# Substitutions in an antibody Fv designed against a Wolbachia leucine-rich repeat protein

The target is a leucine-rich repeat domain-containing protein from an unclassified Wolbachia.

Target sequence: MLHLNDNKISDEGAKALANGKLTSFTSLNLGKNNISDEGVKELSKLTNLTSLNLSNNNIGDEGVKELSKLTNLTSLNLSFSCIFP

Starting Fv, with heavy (H:) and light (L:) chains each numbered sequentially: VH: EVQLVESGGGLVQPGGSLRLSCAASGFDVGDDLMSWVRQAPGKGLEWVSLIFIPRITSYADSVKGRFIISRDNSKNTLYLQMNSLRAEDTAVYYCARLRFSMVVAVWGQGTTVTVSS VL: DIQLTQSPSFLSASVGDRVTITCRASQGIRSSLAWYQQKPGKAPKLLIYGASNLESGVPSRFSGSGSGTEFKLTISSLQPEDFATYYCQQYGELPSQTFGQGTRLEIK

Modelled complex:
Amino acid sequence: MLHLNDNKISDEGAKALANGKLTSFTSLNLGKNNISDEGVKELSKLTNLTSLNLSNNNIGDEGVKELSKLTNLTSLNLSFSCIFP
Amino acid sequence: EVQLVESGGGLVQPGGSLRLSCAASGFDVGDDLMSWVRQAPGKGLEWVSLIFIPRITSYADSVKGRFIISRDNSKNTLYLQMNSLRAEDTAVYYCARLRFSMVVAVWGQGTTVTVSS
Amino acid sequence: DIQLTQSPSFLSASVGDRVTITCRASQGIRSSLAWYQQKPGKAPKLLIYGASNLESGVPSRFSGSGSGTEFKLTISSLQPEDFATYYCQQYGELPSQTFGQGTRLEIK
Repeated sequence: MLHLNDNKISDEGAKALANGKLTSFTSLNLGKNNISDEGVKELSKLTNLTSLNLSNNNIGDEGVKELSKLTNLTSLNLSFSCIFP
Repeated sequence: EVQLVESGGGLVQPGGSLRLSCAASGFDVGDDLMSWVRQAPGKGLEWVSLIFIPRITSYADSVKGRFIISRDNSKNTLYLQMNSLRAEDTAVYYCARLRFSMVVAVWGQGTTVTVSS
Repeated sequence: DIQLTQSPSFLSASVGDRVTITCRASQGIRSSLAWYQQKPGKAPKLLIYGASNLESGVPSRFSGSGSGTEFKLTISSLQPEDFATYYCQQYGELPSQTFGQGTRLEIK
């Protein structure tokens, strides 16, 4: 489990995680950050994830749709993250 | 046009089992968030279970360990396997299609389950 | 766990009245609240999502407001077809889908 919650991580930070040496992680906590749909799109490249916490971010319908690409997920937390137009 | 049609309800004794079916048309069940919501006679709505692609399932505490949500994409059908039924499970069971925001956008007509000695 | 409390539980009103139903959440849920209408013997129907967004095909006399812990559904001029039970639903704490206990609206 990699704990990165409450660290002001942006979409660019999410992109760095998705493309960096941390791509082997199966469990990731990104709660309480500044991640939007664009960051989620980058995180959806981490297809080995089995557990993902994205609570208290800024994720809309398109971000949630992108998460369906993470077919190995068995645990997902989106509490207080959804934003509507 | 999107439609959800539930079936499989009926009268069952406590401790028995039933499987509810929800036939979907106008969209692919395997691509969406789906849930079951029930309503006991004269009472309010109670969320029962949710399924998200492909391995995310969740249950209300009142049914956890007794109910199993599943789907068969080749038949475009959502299921609710209900085991160890209790009198408090008596309700109309609605199949529901959710937006990705978890708002219920489409409801089926409901199927009635009565658990009675 | 988030609890939703609707008030009033029962409301009697005349055609043409303005009515307001309140839903209060035990914790802040931003704008993650929906309103449903249910007529006897029928499935619920979505009216409002995101606290204030009117669902397509829903008459403009329906409106929603609020954020955080207190939300309101308003019918600006009650019509005969508006007799129903109204439910609020939270989707801030996922995956749970907590509903309010309902408000039954009857004609005077």

Every structure and change in binding described here is a prediction rather than a measurement.

## H:P54N

The first variant places asparagine at H:Pro54, a CDR-H2 residue that rests against target Thr71. The substitution is predicted to be severely damaging. No reliable binding pose emerges, so contacts cannot explain the result, although the rigid proline may help hold this loop in shape in the starting design.

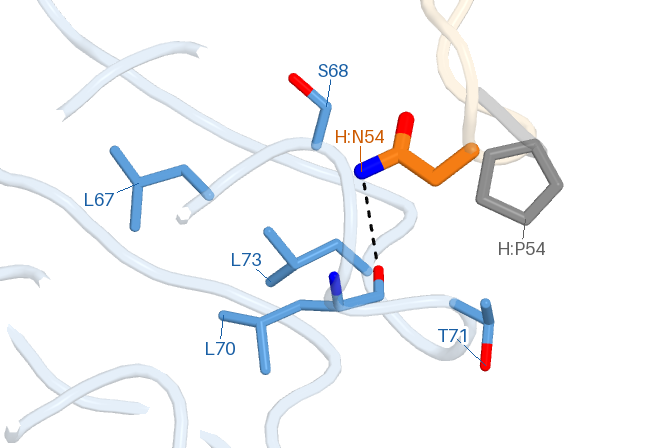
H:P54N with target Leu67, Ser68, Leu70, Thr71 and Leu73, showing the old side chain in gray, the new in orange and target residues in blue. Only one of the repeated predictions is pictured each time, with dashes for its possible hydrogen bonds; only those that persist from model to model count as bonds in the text.

## H:I53K

Neighbouring H:Ile53, which grazes target Ser68, becomes lysine. The predicted effect is damaging. Lysine makes the same marginal contact, and H:Pro54 gains one with target Leu73. The cost may come from bringing a charge near the target's leucines.

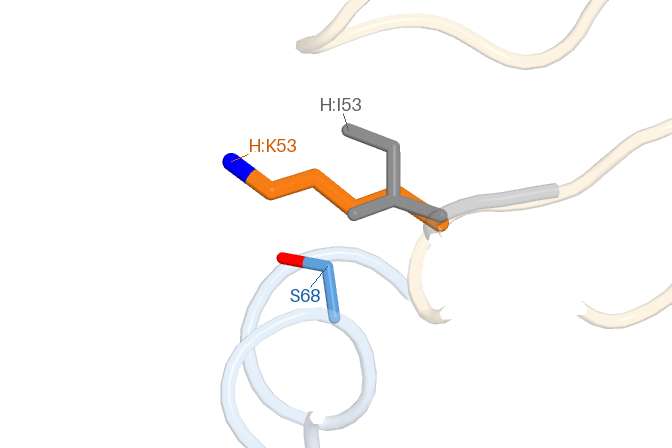
H:I53K beside target Ser68.

## H:F100D

In CDR-H3, H:Phe100 lies against Asp61, Val64 and Lys65 on the target's helical surface. Replacing it with aspartate is predicted to be damaging, and the variant cannot be placed with confidence. Plausibly, the short acid both gives up the ring's packing and repels target Asp61.

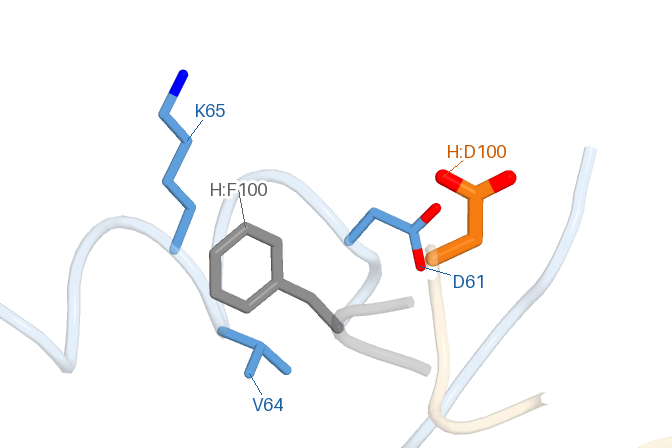
H:F100D overlaid on the parent pose, with target Asp61, Val64 and Lys65.

## H:I53V

This variant shortens H:Ile53, with its faint contact to target Ser68, to valine. It is predicted to be tolerated, with no clear change, so the parent sequence stands. Valine settles against target Ser68, and L:Arg30 gains a hydrogen bond to target Asn58. Unlike lysine, valine preserves the nonpolar character that this position seems to prefer.

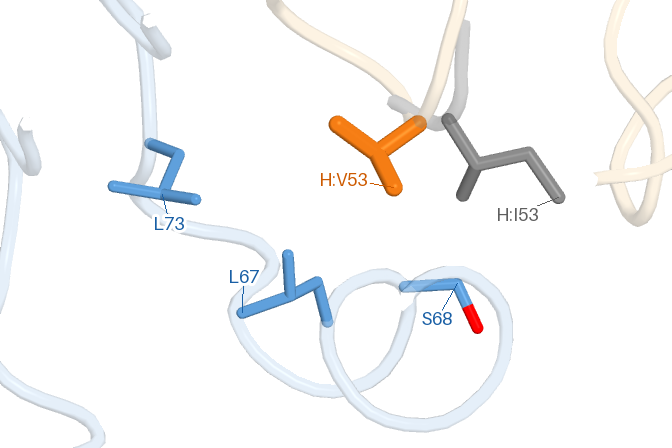
H:I53V with target Leu67, Ser68 and Leu73.

## L:S32Y

L:Ser32 in CDR-L1 only just reaches target Cys82 and Phe84. Tyrosine here is predicted to be advantageous, and the variant becomes the parent sequence.

L:Tyr32 hydrogen-bonds to the backbone of target Phe80 and Cys82 and packs against Phe80. Its length probably lets it satisfy exposed backbone groups in this loop while its ring covers nonpolar surface. Among other shifts, the H:Phe100 backbone gains a hydrogen bond to target Asp61, H:Phe52 reaches target Leu67, and H:Pro54 leaves target Thr71.

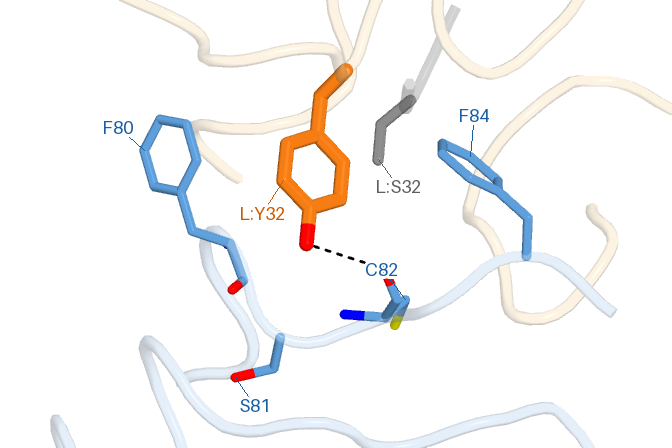
L:S32Y with target Phe80, Ser81, Cys82 and Phe84.

## H:P54N

Asparagine again replaces H:Pro54, which now has no persistent target contact. This time the substitution is predicted to be neutral, and it is not retained. Asparagine brushes target Ser68 and Leu70, while H:Phe52 and H:Arg55 lose some packing. The contrast with the first variant suggests that the interface depends less on this proline once L:Tyr32 is present.

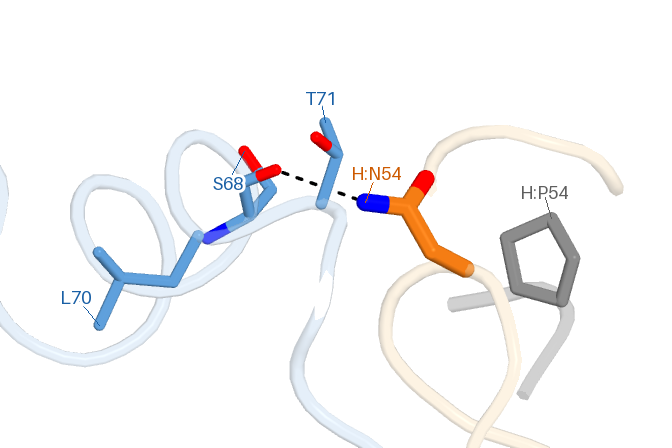
H:P54N with target Ser68, Leu70 and Thr71.

## H:F52Q

H:Phe52 in CDR-H2 covers target Val64, Leu67, Ser68 and Leu76. Glutamine is predicted to be tolerated without benefit, leaving the parent sequence unchanged. It merely skims target Leu76 and Leu78, but H:Ile56 now packs against Leu76, which may partly compensate for the missing ring.

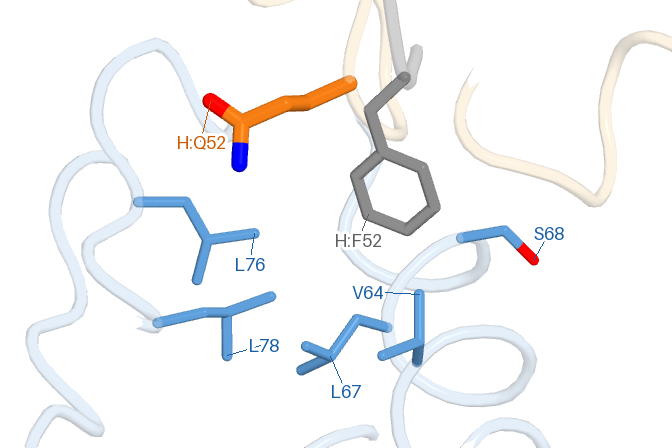
H:F52Q with target Val64, Leu67, Ser68, Leu76 and Leu78.

## H:F100Y

Tyrosine adds a hydroxyl to H:Phe100, which contacts target Asp61, Val64 and Lys65. Predicted binding is essentially unchanged, and phenylalanine stays. The backbone hydrogen bond to Asp61 survives, the ring's packing on the helix is lost, and H:Ser101 gains contact with target Cys82. Either aromatic residue appears to serve.

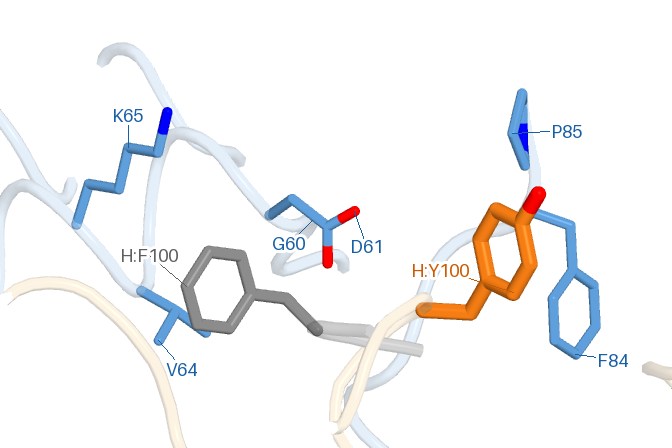
H:F100Y with target Asp61, Val64, Lys65, Phe84 and Pro85.

## H:F100E and L:Y32V

Glutamate replaces H:Phe100 beside target Asp61, Val64 and Lys65, while valine replaces L:Tyr32, the hydrogen-bond partner of target Phe80 and Cys82. Together they are predicted to be severely damaging, and no dependable pose is found. Charge repulsion at Asp61 and loss of the tyrosine's bonds are both plausible causes, but their shares cannot be separated.

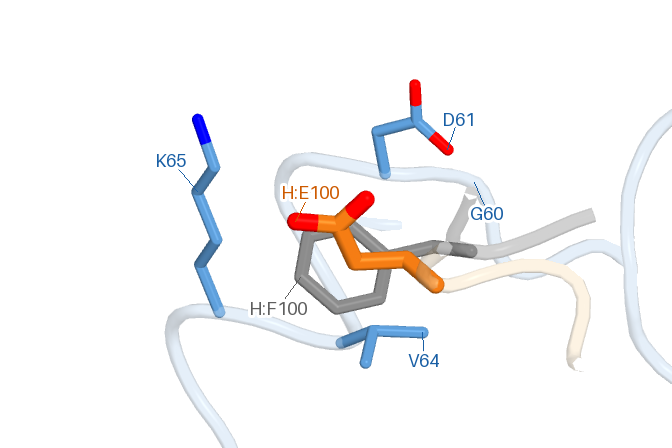
H:F100E with target Gly60, Asp61, Val64 and Lys65.

## L:E93K

Lysine reverses the charge of L:Glu93, a CDR-L3 residue lying against target Phe80. The reversal is predicted to be tolerated, though it brings no gain and is not kept. Lysine also packs against Phe80, while L:Arg30 loses its bond to that residue's backbone. The contact at L:93 probably uses the aliphatic stem common to both side chains.

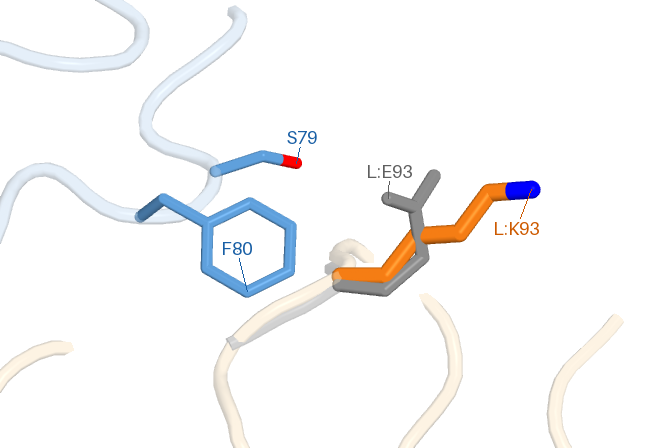
L:E93K with target Ser79 and Phe80.

## H:M102W

H:Met102 in CDR-H3 touches target Leu78 and Cys82 and is enlarged to tryptophan. The prediction is neutral, so methionine remains. Tryptophan keeps only the Leu78 contact, H:Phe52 loses some helix packing, and H:Phe100 loses its bond to target Asp61. Extra bulk here seems to offer nothing.

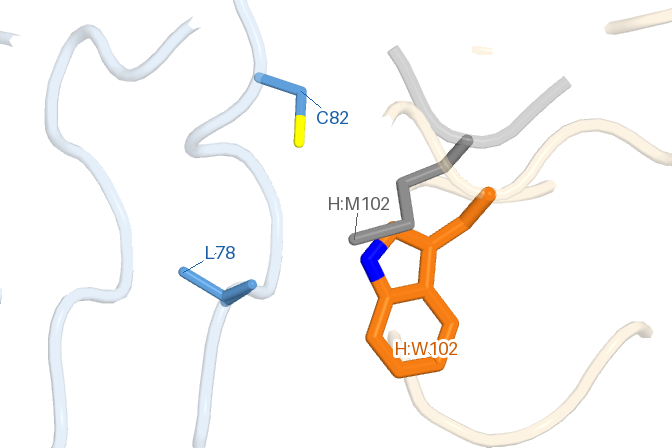
H:M102W with target Leu78 and Cys82.

## H:G30R and L:Y32I

H:Gly30 in CDR-H1, barely within reach of target Ser68, becomes arginine, and L:Tyr32, bonded to target Phe80 and Cys82, becomes isoleucine. The pair is predicted to be damaging. Arginine finds no stable partner, while isoleucine packs against Phe80 but cannot supply the side-chain hydrogen bonds. Their loss is a likely cause, though a cost from arginine cannot be excluded.

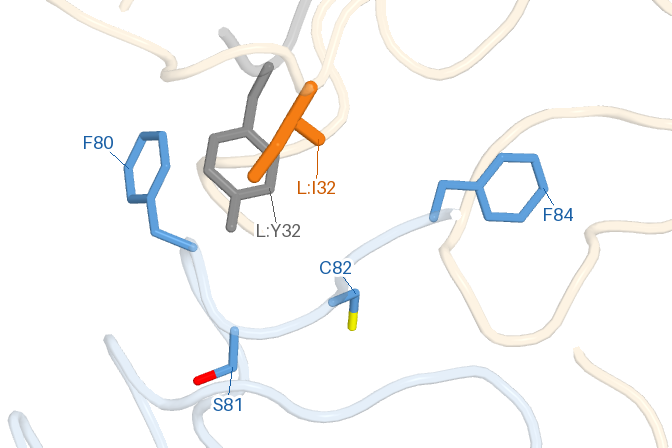
L:Y32I with target Phe80, Ser81, Cys82 and Phe84.

## L:Y32S and L:L94V

Here L:Tyr32, at target Phe80 and Cys82, reverts to serine, and valine replaces L:Leu94, which sits against target Leu78 and Ser79. A damaging effect is predicted. Valine keeps the Leu78 packing and the backbone bond to Ser79, and adds a backbone bond with Leu78. Serine only grazes target Cys82 and Phe84. Since serine is already predicted to be inferior to tyrosine on its own, the reversion probably explains the decline.

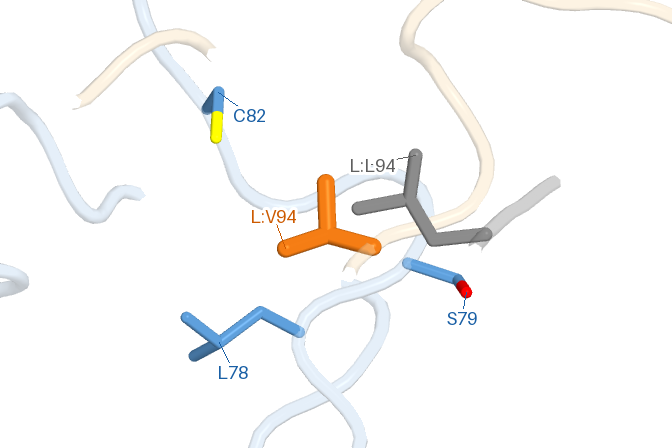
L:L94V with target Leu78, Ser79 and Cys82.

## L:G50S

L:Gly50 in CDR-L2 lies at the fringe of target Phe84. Serine is predicted to be tolerated, with no advantage, and is not adopted. Its contact is equally slight, suggesting room for a small side chain but little for it to do.

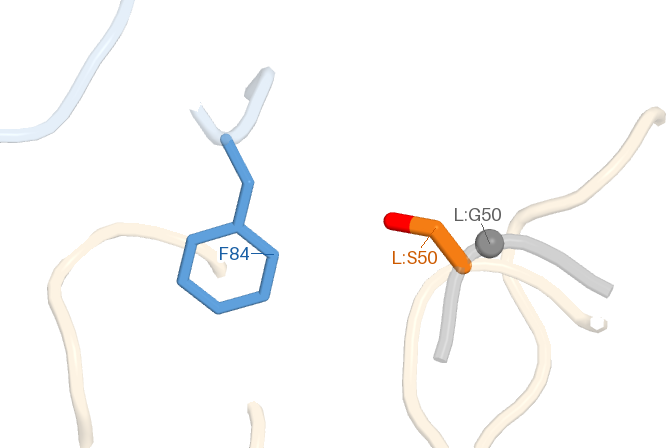
L:G50S beside target Phe84.

## H:I53L and H:S101G

Leucine replaces H:Ile53, now packed against target Ser68, and glycine replaces H:Ser101, which contacts target Phe84. This combination is predicted to be advantageous, and both substitutions enter the parent sequence.

Leucine reaches target Leu73 as well as Ser68, whereas glycine only brushes target Asp61 and Cys82. H:Arg99 gains a salt bridge with Asp61, and L:Arg30 a hydrogen bond to target Asn56. Leucine's shape may fit the nonpolar patch better, and glycine may let CDR-H3 bring its arginine into position, but neither substitution is tested alone.

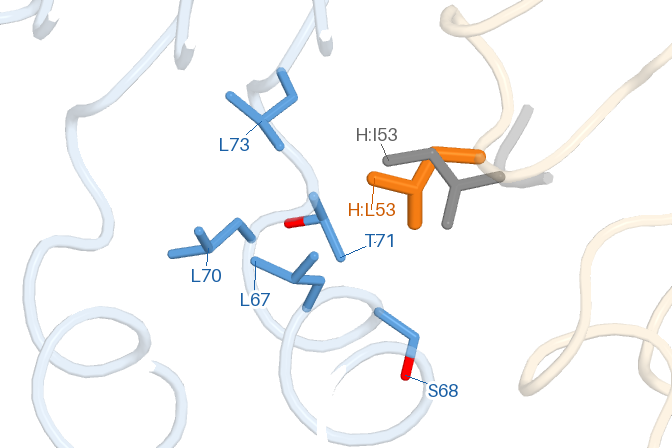
H:I53L with target Leu67, Ser68, Leu70, Thr71 and Leu73.

## H:F100Y

H:Phe100 now packs against target Phe84 and Pro85, its backbone still bonded to target Asp61. Tyrosine is again predicted to be neutral and is not carried forward. It retains the bond and the Pro85 contact but loses Phe84, while H:Leu33 gains contact with target Val64. The hydroxyl apparently adds little in either setting.

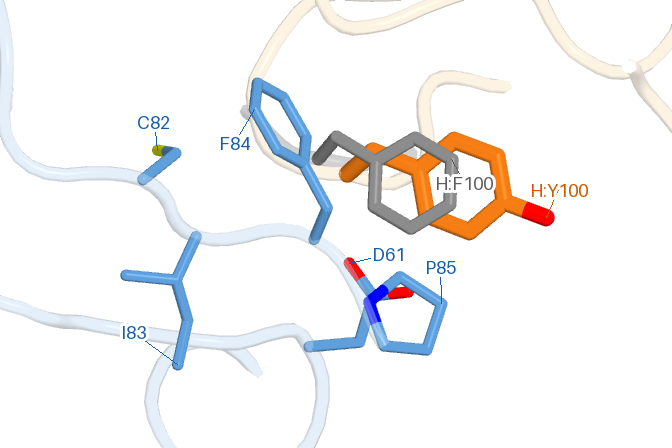
H:F100Y with target Asp61, Cys82, Ile83, Phe84 and Pro85.

## H:R99H

Histidine takes the place of H:Arg99, the CDR-H3 residue that forms a salt bridge with target Asp61. The exchange is predicted to be damaging. Histidine still touches Asp61, but the salt bridge disappears, as does the bond from L:Arg30 to target Asn56. Being shorter and mostly uncharged, histidine is probably a poorer partner for the carboxylate.

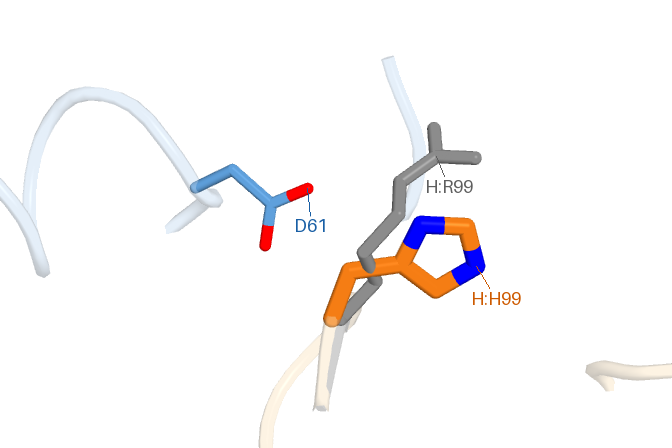
H:R99H beside target Asp61.

## H:M102G

H:Met102, which no longer makes a lasting target contact, is reduced to glycine. The substitution is predicted to be advantageous and is retained. Glycine makes no steady contact either, so the contacts do not explain the gain. Removing an unused side chain might ease crowding in CDR-H3.

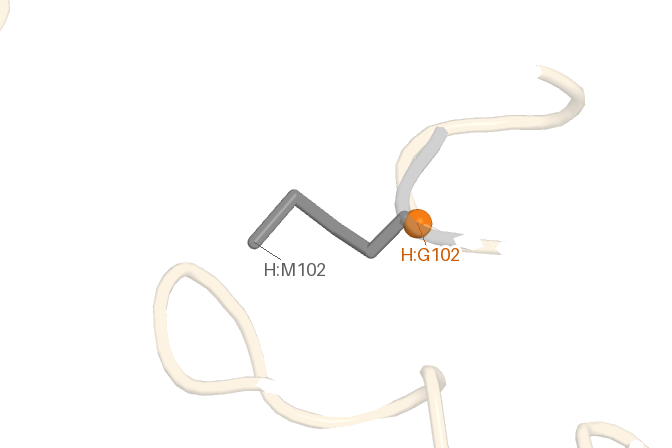
H:M102G, with no target residue near enough to be drawn.

## H:I53L, H:S101G, H:M102G and L:S32Y

The best design carries these four substitutions. It is predicted to bind far better than the starting Fv, with a confidently modelled interface.

Final sequence: VH: EVQLVESGGGLVQPGGSLRLSCAASGFDVGDDLMSWVRQAPGKGLEWVSLIFLPRITSYADSVKGRFIISRDNSKNTLYLQMNSLRAEDTAVYYCARLRFGGVVAVWGQGTTVTVSS VL: DIQLTQSPSFLSASVGDRVTITCRASQGIRSYLAWYQQKPGKAPKLLIYGASNLESGVPSRFSGSGSGTEFKLTISSLQPEDFATYYCQQYGELPSQTFGQGTRLEIK

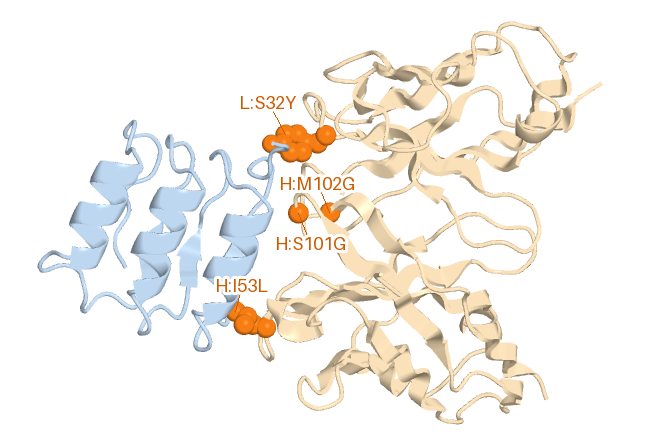
The final complex, with the target in pale blue, the binder in pale orange and side chains that differ from the start as orange spheres.

## What the target wants from a binder

Along the target loop from Leu78 to Phe84, the predictions favor nonpolar packing combined with hydrogen bonds. The clearest preference is for tyrosine at L:32, which both packs against Phe80 and Cys82 and bonds to their backbone. L:Gly92 and L:Leu94 add bonds through their own backbones, while L:Tyr49 and L:Tyr91 contact target Phe84.

At target Asp61, they favor a long, positively charged side chain at H:99 and an aromatic one at H:100. Glycine is favored at H:102, as is glycine at H:101 when paired with leucine at H:53. CDR-H2 covers the target surface from Val64 to Leu76, mainly through H:Phe52, H:Leu53 and H:Ile56. A nonpolar residue suits H:53, although H:52 accepts glutamine.

The predictions disfavor acids at H:100, lysine at H:53, histidine at H:99 and small or aliphatic residues at L:32, though the evidence against glutamate at H:100 and aliphatic residues at L:32 comes only from paired substitutions. Replacing H:Pro54 with asparagine is predicted to be tolerated with L:Tyr32 but severely damaging without it, so a substitution is best judged within the sequence that will carry it.